# Minibinder substitutions against a DUF1273 domain-containing protein from Eubacteriales

Target sequence: MDTRKFTCCFTGHRPQAFPWGYNEEDPRCVNLKHRLKGEILCAIHDHDIHYFLSGMAQGVDTWAAEMVLELQRDYSISLECVLPCRDQASHWPYESRRRYRSILQRCNQVTLLQSQYSQDCFQRRNQYMIDHSRLVIAVWNGTPSGTGNTVRYAKAMGKLVYTLTP

Starting 90-residue minibinder: QDYDLSEEPKDGLLTIVDMYNIAYKNLLKDNKPDALASQPPKSFKVTVSKRDSDDTRTFLLNITKAELDAIVKVIKENEAYRDVKFEEVQ

Co-folded model of the target and the binder:
Amino acid sequence: MDTRKFTCCFTGHRPQAFPWGYNEEDPRCVNLKHRLKGEILCAIHDHDIHYFLSGMAQGVDTWAAEMVLELQRDYSISLECVLPCRDQASHWPYESRRRYRSILQRCNQVTLLQSQYSQDCFQRRNQYMIDHSRLVIAVWNGTPSGTGNTVRYAKAMGKLVYTLTP
Amino acid sequence: QDYDLSEEPKDGLLTIVDMYNIAYKNLLKDNKPDALASQPPKSFKVTVSKRDSDDTRTFLLNITKAELDAIVKVIKENEAYRDVKFEEVQ
């Protein structure tokens, strides 16, 4: 079934692209997370979104996934985790791997696009999410990046793109 | 290529990534490394039921049939799950 019209995906920076790095208690990070959750709520209320895709990268993807799972208490929404390969998180810090495992145990669907890493597996994962969505919530600082490439692809494919600047 | 197995969960609540890594190692023990390289992957929908819940969990995996069979075996042997079904999808 084509459920794209009820589906939103996320794209955004990893922690290293932010001035606060991994320090999520920084007021700027707290503020960004509030705004991200606000965009998720707008997707639900204003755009009739009830299905969310996260690529499960560190940073925005992880925060968004956790927010969707939290909001399931109040809304009939689902989370799909779209993985580029089986070992995306293999070299991450312990706390990041713990959150990754927790989300994968709690989400509604896991999609594994290929077993082994390849040079283009992250690009394929991002395009898959865009192709299966109507709406994209992007957290992008405007610099050239994988996030910027994903936003460009989404616009070329005619998707609605809502961008937050950190 | 895989993360350190000394950190594998021991409580029976494995992620799909954990189960895949276990299944892949089992395939290597059986001297079937070429099975993964010799067949094109297909899309499989795998639906599992947790033992302690009525909810189901869905996995969409682009893998070979040999990998699927090995993963299904890992799921069937895991006490956290009570049932597994799969089908090829497009």

The site comprised a target strand (Q109 to L112), the helix bearing R101, L104 and Q105, and nearby loops including R86. The binder's second strand (R57 to N62) paired with the target strand, while its second helix and the preceding loop lay alongside.

All structures and binding effects described here were computed, not measured. Each step was compared with the baseline, the best design up to that point. Substitutions always refer to the binder.

## Step 1: L13M

The loop residue L13 hydrogen-bonded to target Q105 through its backbone. Methionine was predicted to leave binding about the same. The bond persisted, as might be expected of a contact that needs no particular side chain.

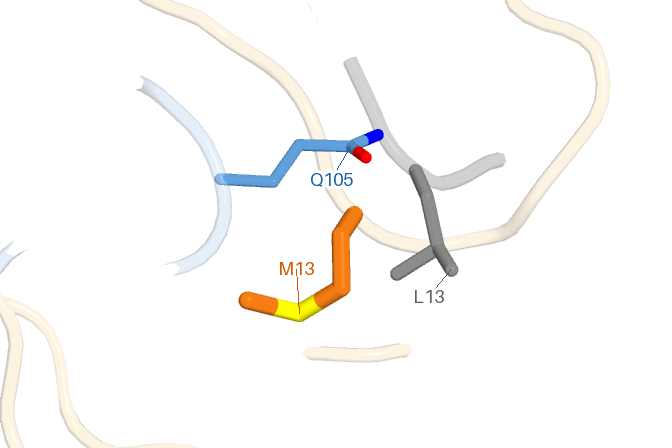
L13M beside target Q105, with the old side chain gray, the new one orange and target residues blue. The close-ups each come from a single predicted structure, whose polar contacts are dashed; only those that persist from model to model count as bonds in the text.

## Step 2: F59L and L60F

On the pairing strand, F59 rested against target V110, and L60 touched T111 while making backbone bonds to V110 and L112. The swap was level with the baseline by the score. Those contacts survived and F60 also reached target Q109, although binder N21 lost its bond to target R86. Both positions stayed hydrophobic, which probably preserved the fit.

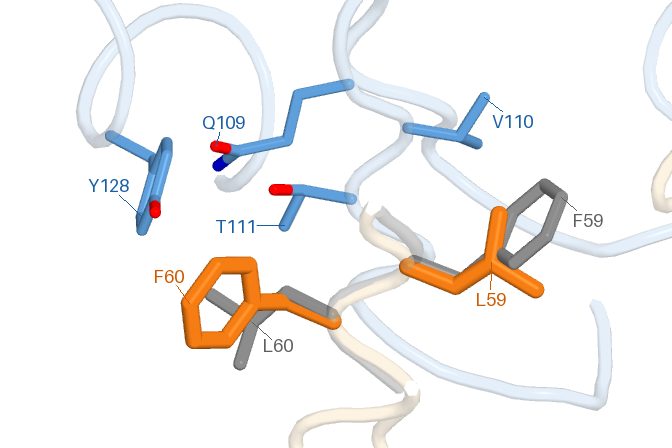
F59L and L60F with target Q109, V110, T111 and Y128.

## Step 3: V17W, N21R and T58Y

In the second helix, V17 grazed target L83, R86 and L104, and N21 hydrogen-bonded to R86. On the strand, T58 touched target Q109 and paired with V110. Together, the substitutions were predicted to weaken binding greatly. No reliable bound arrangement emerged. Crowding by larger side chains, or an arginine facing target R86, could have been responsible.

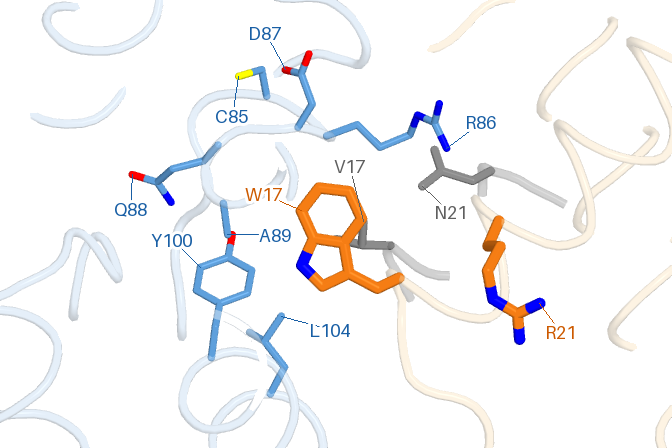
V17W and N21R near target R86, Y100 and L104.

## Step 4: Y3H and Y24H

Y3, in the N-terminal loop, had no consistent target contact, and Y24, in the second helix, only brushed target R86 and Q116. Predicted binding hardly moved. Neither histidine engaged the target steadily, suggesting that little had been at stake.

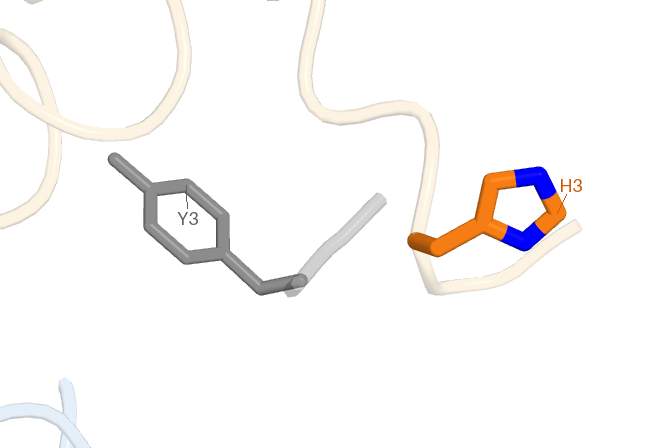
Y3H, with the old binder overlaid on the new pose and no target residue close enough to draw.

## Step 5: N62E

N62 paired with the backbone of target L112 and lay against L113. Glutamate was predicted to destabilize the complex severely. It kept the backbone bond but left L113, and binder I16, Y20 and N21 lost contacts with target V110, S115 and R86, respectively. A longer, charged side chain may have sat poorly beside the leucine.

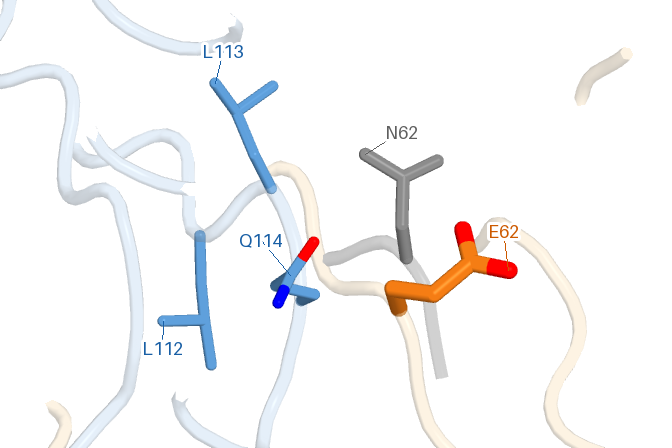
N62E with target L112, L113 and Q114.

## Step 6: N21D and L61K

N21 hydrogen-bonded to target R86, and the strand residue L61 packed against target L112. This variant was expected to be a much weaker binder. D21 formed a salt bridge with R86, but the strand slipped: K61 now paired with the L112 backbone, and binder R57 and F59 bonded to target V110 in place of T58. Charge at a hydrophobic contact was the likelier cause, though it was not tested alone.

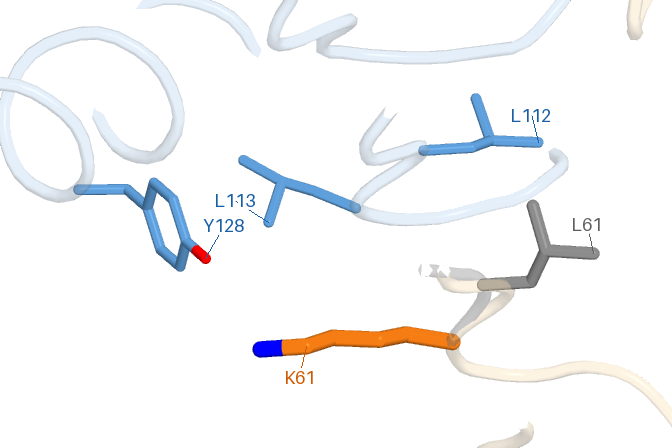
L61K with target L112, L113 and Y128.

## Step 7: E7F

E7, in the first helix, lightly touched target R101. Phenylalanine made no appreciable difference to the score. Its ring settled against target Y94, R97 and R101, so the added packing may merely have offset the loss of an acid near two arginines.

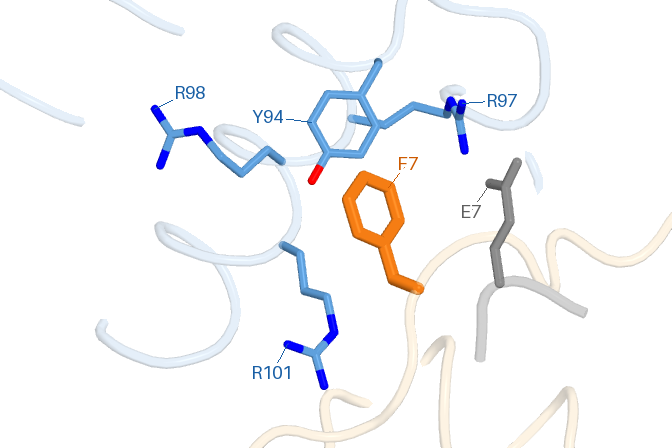
E7F with target Y94, R97, R98 and R101.

## Step 8: T15F and Y24Q

The loop residue T15 nestled against target R101 and L104, while Y24 skimmed target R86 and Q116. The pair was far inferior by the score. F15 additionally reached target Y100 and Q24 bonded to R86, but binder I16 and N21 lost their contacts with target V110 and R86. The bulky ring may have displaced the adjoining helix.

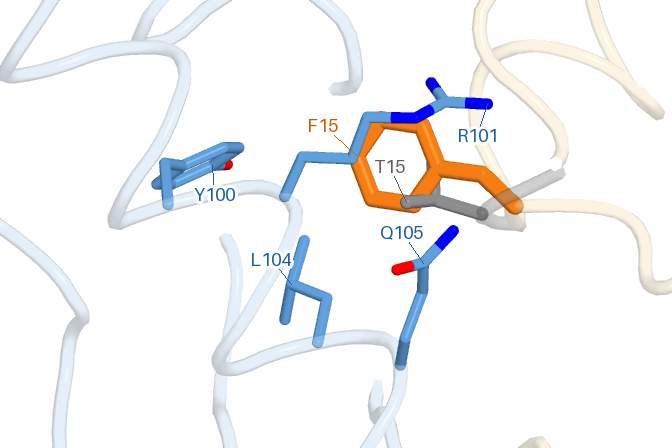
T15F with target Y100, R101, L104 and Q105.

## Step 9: T15Q, R57W and F59E

T15 touched target R101 and L104, and F59 touched V110. R57, on the pairing strand, hydrogen-bonded to the backbone of target L104, Q105 and C107. A large weakening of binding was predicted, and the complex could not be modelled with confidence. Tryptophan probably could not reproduce the arginine's bonds, and glutamate is a poor partner for valine, but the individual effects were unresolved.

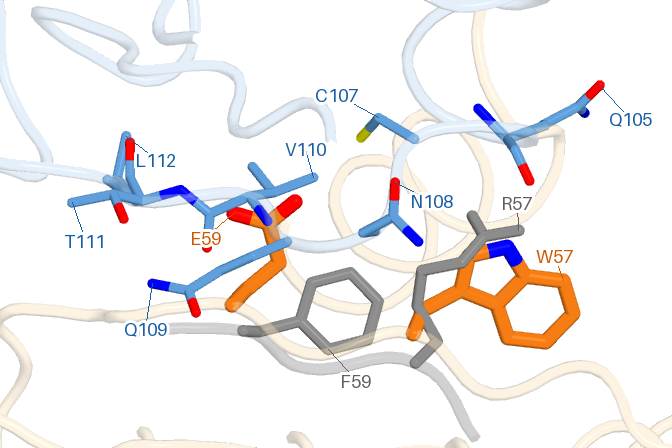
R57W and F59E overlaid on the earlier design's pose, near target Q105 and C107 to L112.

## Step 10: T15Q

Here only T15, against target R101 and L104, was replaced. Glutamine was predicted to destabilize the complex markedly. It hydrogen-bonded to target Q105, and binder Y24 gained a bond to target Q116, but packing against L104 disappeared, as did the bond from binder L13 to Q105. New hydrogen bonds apparently could not compensate for a compact threonine's fit.

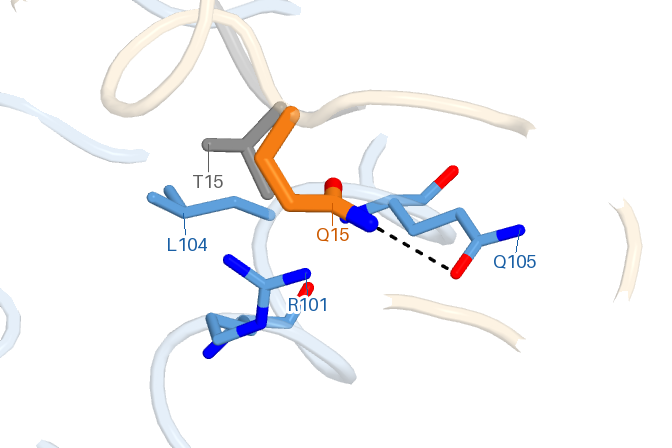
T15Q with target R101, L104 and Q105.

## Step 11: T58I

T58 lay against target Q109 and paired with the V110 backbone. Isoleucine was predicted to strengthen binding, and this design became the baseline. I58 kept both contacts and added a backbone bond to target N108, although binder Y20 and N21 lost contacts with target S115 and R86. Isoleucine retains threonine's strand-favoring branch and offers more nonpolar surface, which may have steadied the pairing.

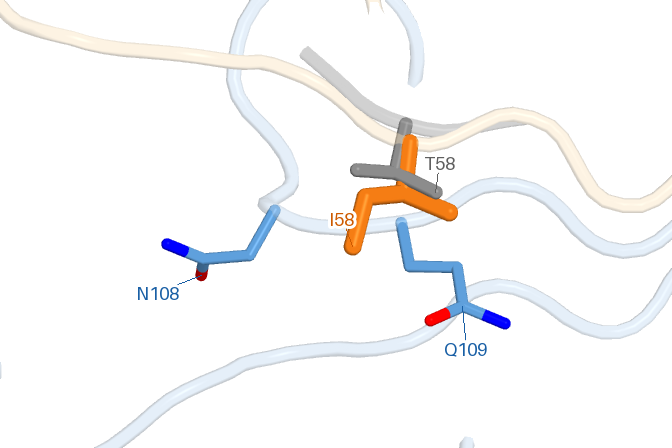
T58I with target N108 and Q109.

## Step 12: I58S

I58 touched target Q109 and paired with N108 and V110. Serine was inferior by the score, so isoleucine stayed. S58 made the same contacts, while binder N62 lost a hydrogen bond to the backbone of target L112. The N108 bond was thus insufficient by itself, and side-chain bulk or strand preference probably mattered.

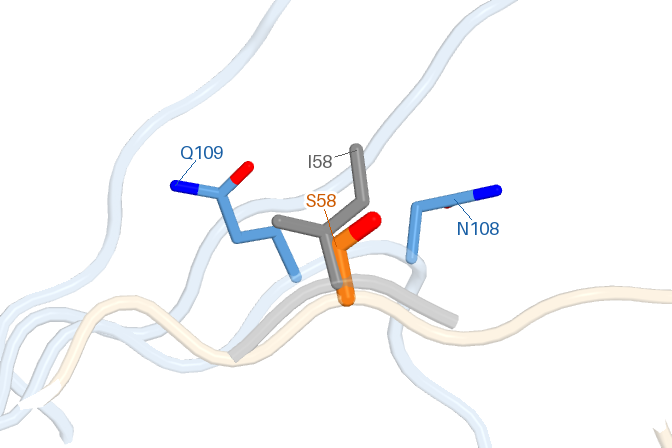
I58S with target N108 and Q109.

## Step 13: T15F and F59I

T15 sat against target R101 and L104, and F59 against V110. The variant was expected to be a far weaker binder. F15 kept both partners, but the binder shifted and I59 scarcely reached V110, while binder E8 gained a salt bridge to target R101. Bulk at position 15 was again a suspect, though the shorter residue at 59 could have contributed.

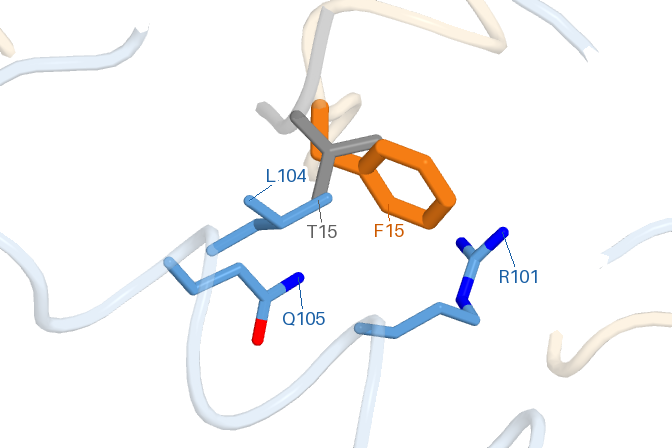
T15F with target R101, L104 and Q105.

## Step 14: Q1L and L61F

The terminal Q1 grazed target Y94 and R97, and L61 packed against target L112. The combination was predicted to weaken binding sharply. L1 had no stable contact, while F61 stayed on L112, joined by binder I16 and Y20. These contacts did not explain the decline, although the ring may have fitted less well than leucine.

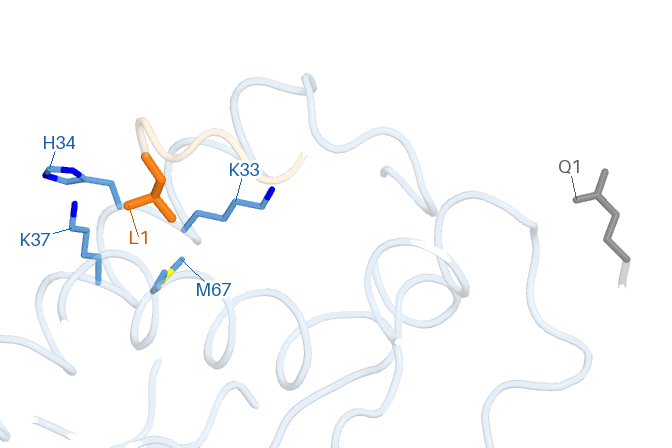
Q1L, with the old binder overlaid on the new pose, near target K33, H34, K37 and M67.

## Step 15: F59M

F59 rested on target V110. With methionine, the predicted stability of the complex was essentially unchanged. M59 touched V110 only lightly, suggesting that an aromatic ring was dispensable here.

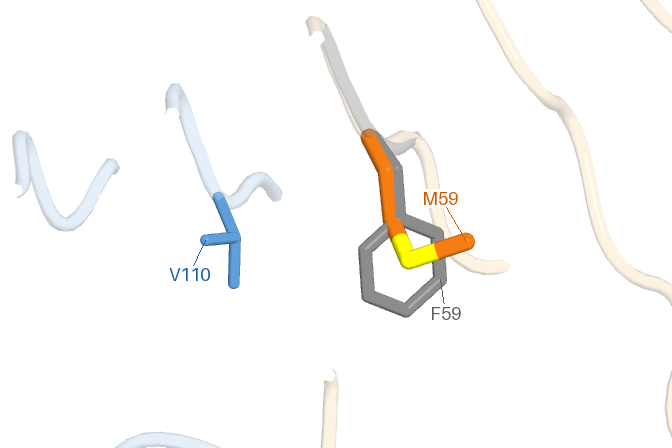
F59M beside target V110.

## Step 16: Y3W and E7A

Y3 brushed target R97, and E7 brushed R98 and R101. These substitutions were predicted to destabilize the complex. W3 lay against target R86 and binder Y20 gained contact with target L112, but A7 had no lasting partner. Removing an acid near the arginines may have cost more than the new packing returned.

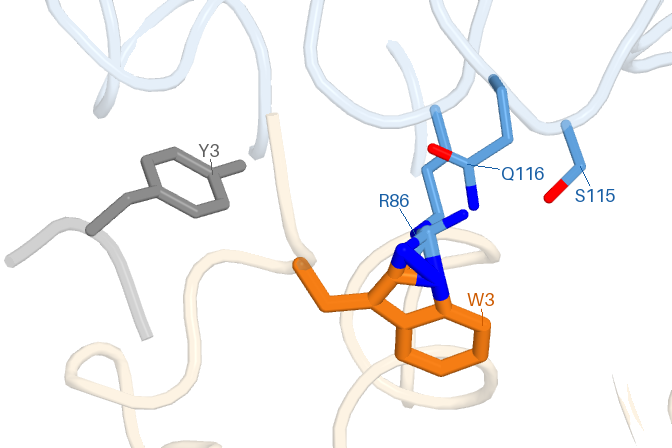
Y3W, with the old binder overlaid on the new pose, near target R86, S115 and Q116.

## Step 17: P9V and R57Q

P9, in the first helix, skimmed target R101 and Q105, while R57 bonded to the backbone of target L104, Q105 and C107. The pair was superior by the score and was carried forward. V9 just touched R101, Q57 kept the L104 and C107 bonds, and binder N62 lost a bond to target L112. The contacts showed no clear gain. Removing a helix proline or a positive charge near target arginines may have helped.

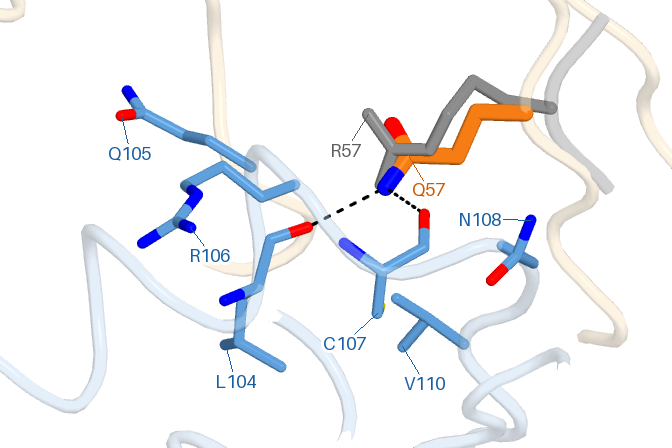
R57Q with target L104 to N108 and V110.

## Step 18: E8A, L13I and N21D

E8, in the first helix, grazed target R101 and Q105, L13 bonded to and packed against Q105, and N21 only just reached R86. The variant was expected to be a stronger binder and became the baseline. A8 made no steady contact, I13 packed along target R101, S102 and Q105, and D21 formed a salt bridge with R86, which lost its bond to binder Y20. Binder E7 gained salt bridges to target R97 and R101, and D11 bonded to target Y94. Better charge pairing and packing plausibly contributed, but no substitution could be credited alone.

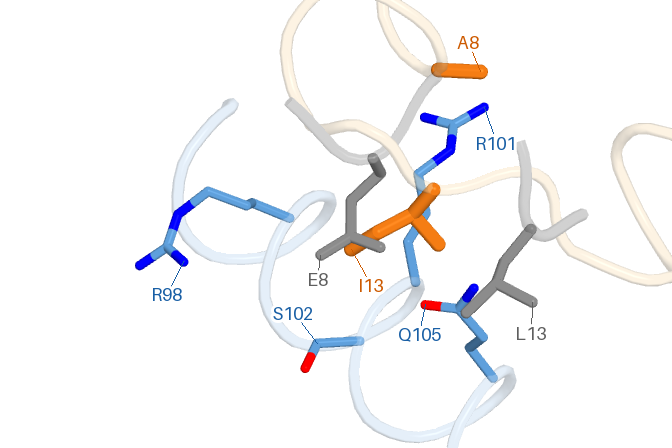
L13I and E8A, with the old binder overlaid on the new pose, near target R98, R101, S102 and Q105.

## The design with E8A, P9V, L13I, N21D, R57Q and T58I

The step 18 design was the best overall. It was far superior to the start by the score, and its interface was predicted with confidence.

Final sequence: QDYDLSEAVKDGILTIVDMYDIAYKNLLKDNKPDALASQPPKSFKVTVSKRDSDDTQIFLLNITKAELDAIVKVIKENEAYRDVKFEEVQ

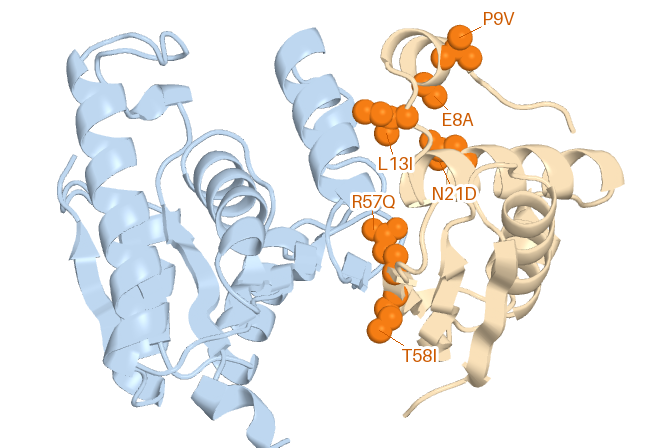
The final complex, with the target pale blue, the binder pale orange and side chains differing from the start as orange spheres.

## What this target wants from a binder

The predictions favored a binder strand paired in register with target N108 to L112, with isoleucine rather than threonine or serine at position 58. Hydrophobic residues suited positions 59 and 60, with some latitude in shape. L61 against target L112 and neutral N62 against L113 were best retained, and glutamine at 57 sufficed to bond to the target backbone.

Along the target helix, the favored design placed compact T15 against R101 and L104, with I13 packed nearby. Its acids met target arginines: E7 with R97 and R101, D18 with R101, and D21 with R86.

The predictions argued against glutamine at 15 and glutamate at 62. Less conclusively, since other substitutions accompanied them, they also disfavored phenylalanine at 15 or 61 and charges at 59 or 61. Extra contacts alone did not ensure stronger predicted binding.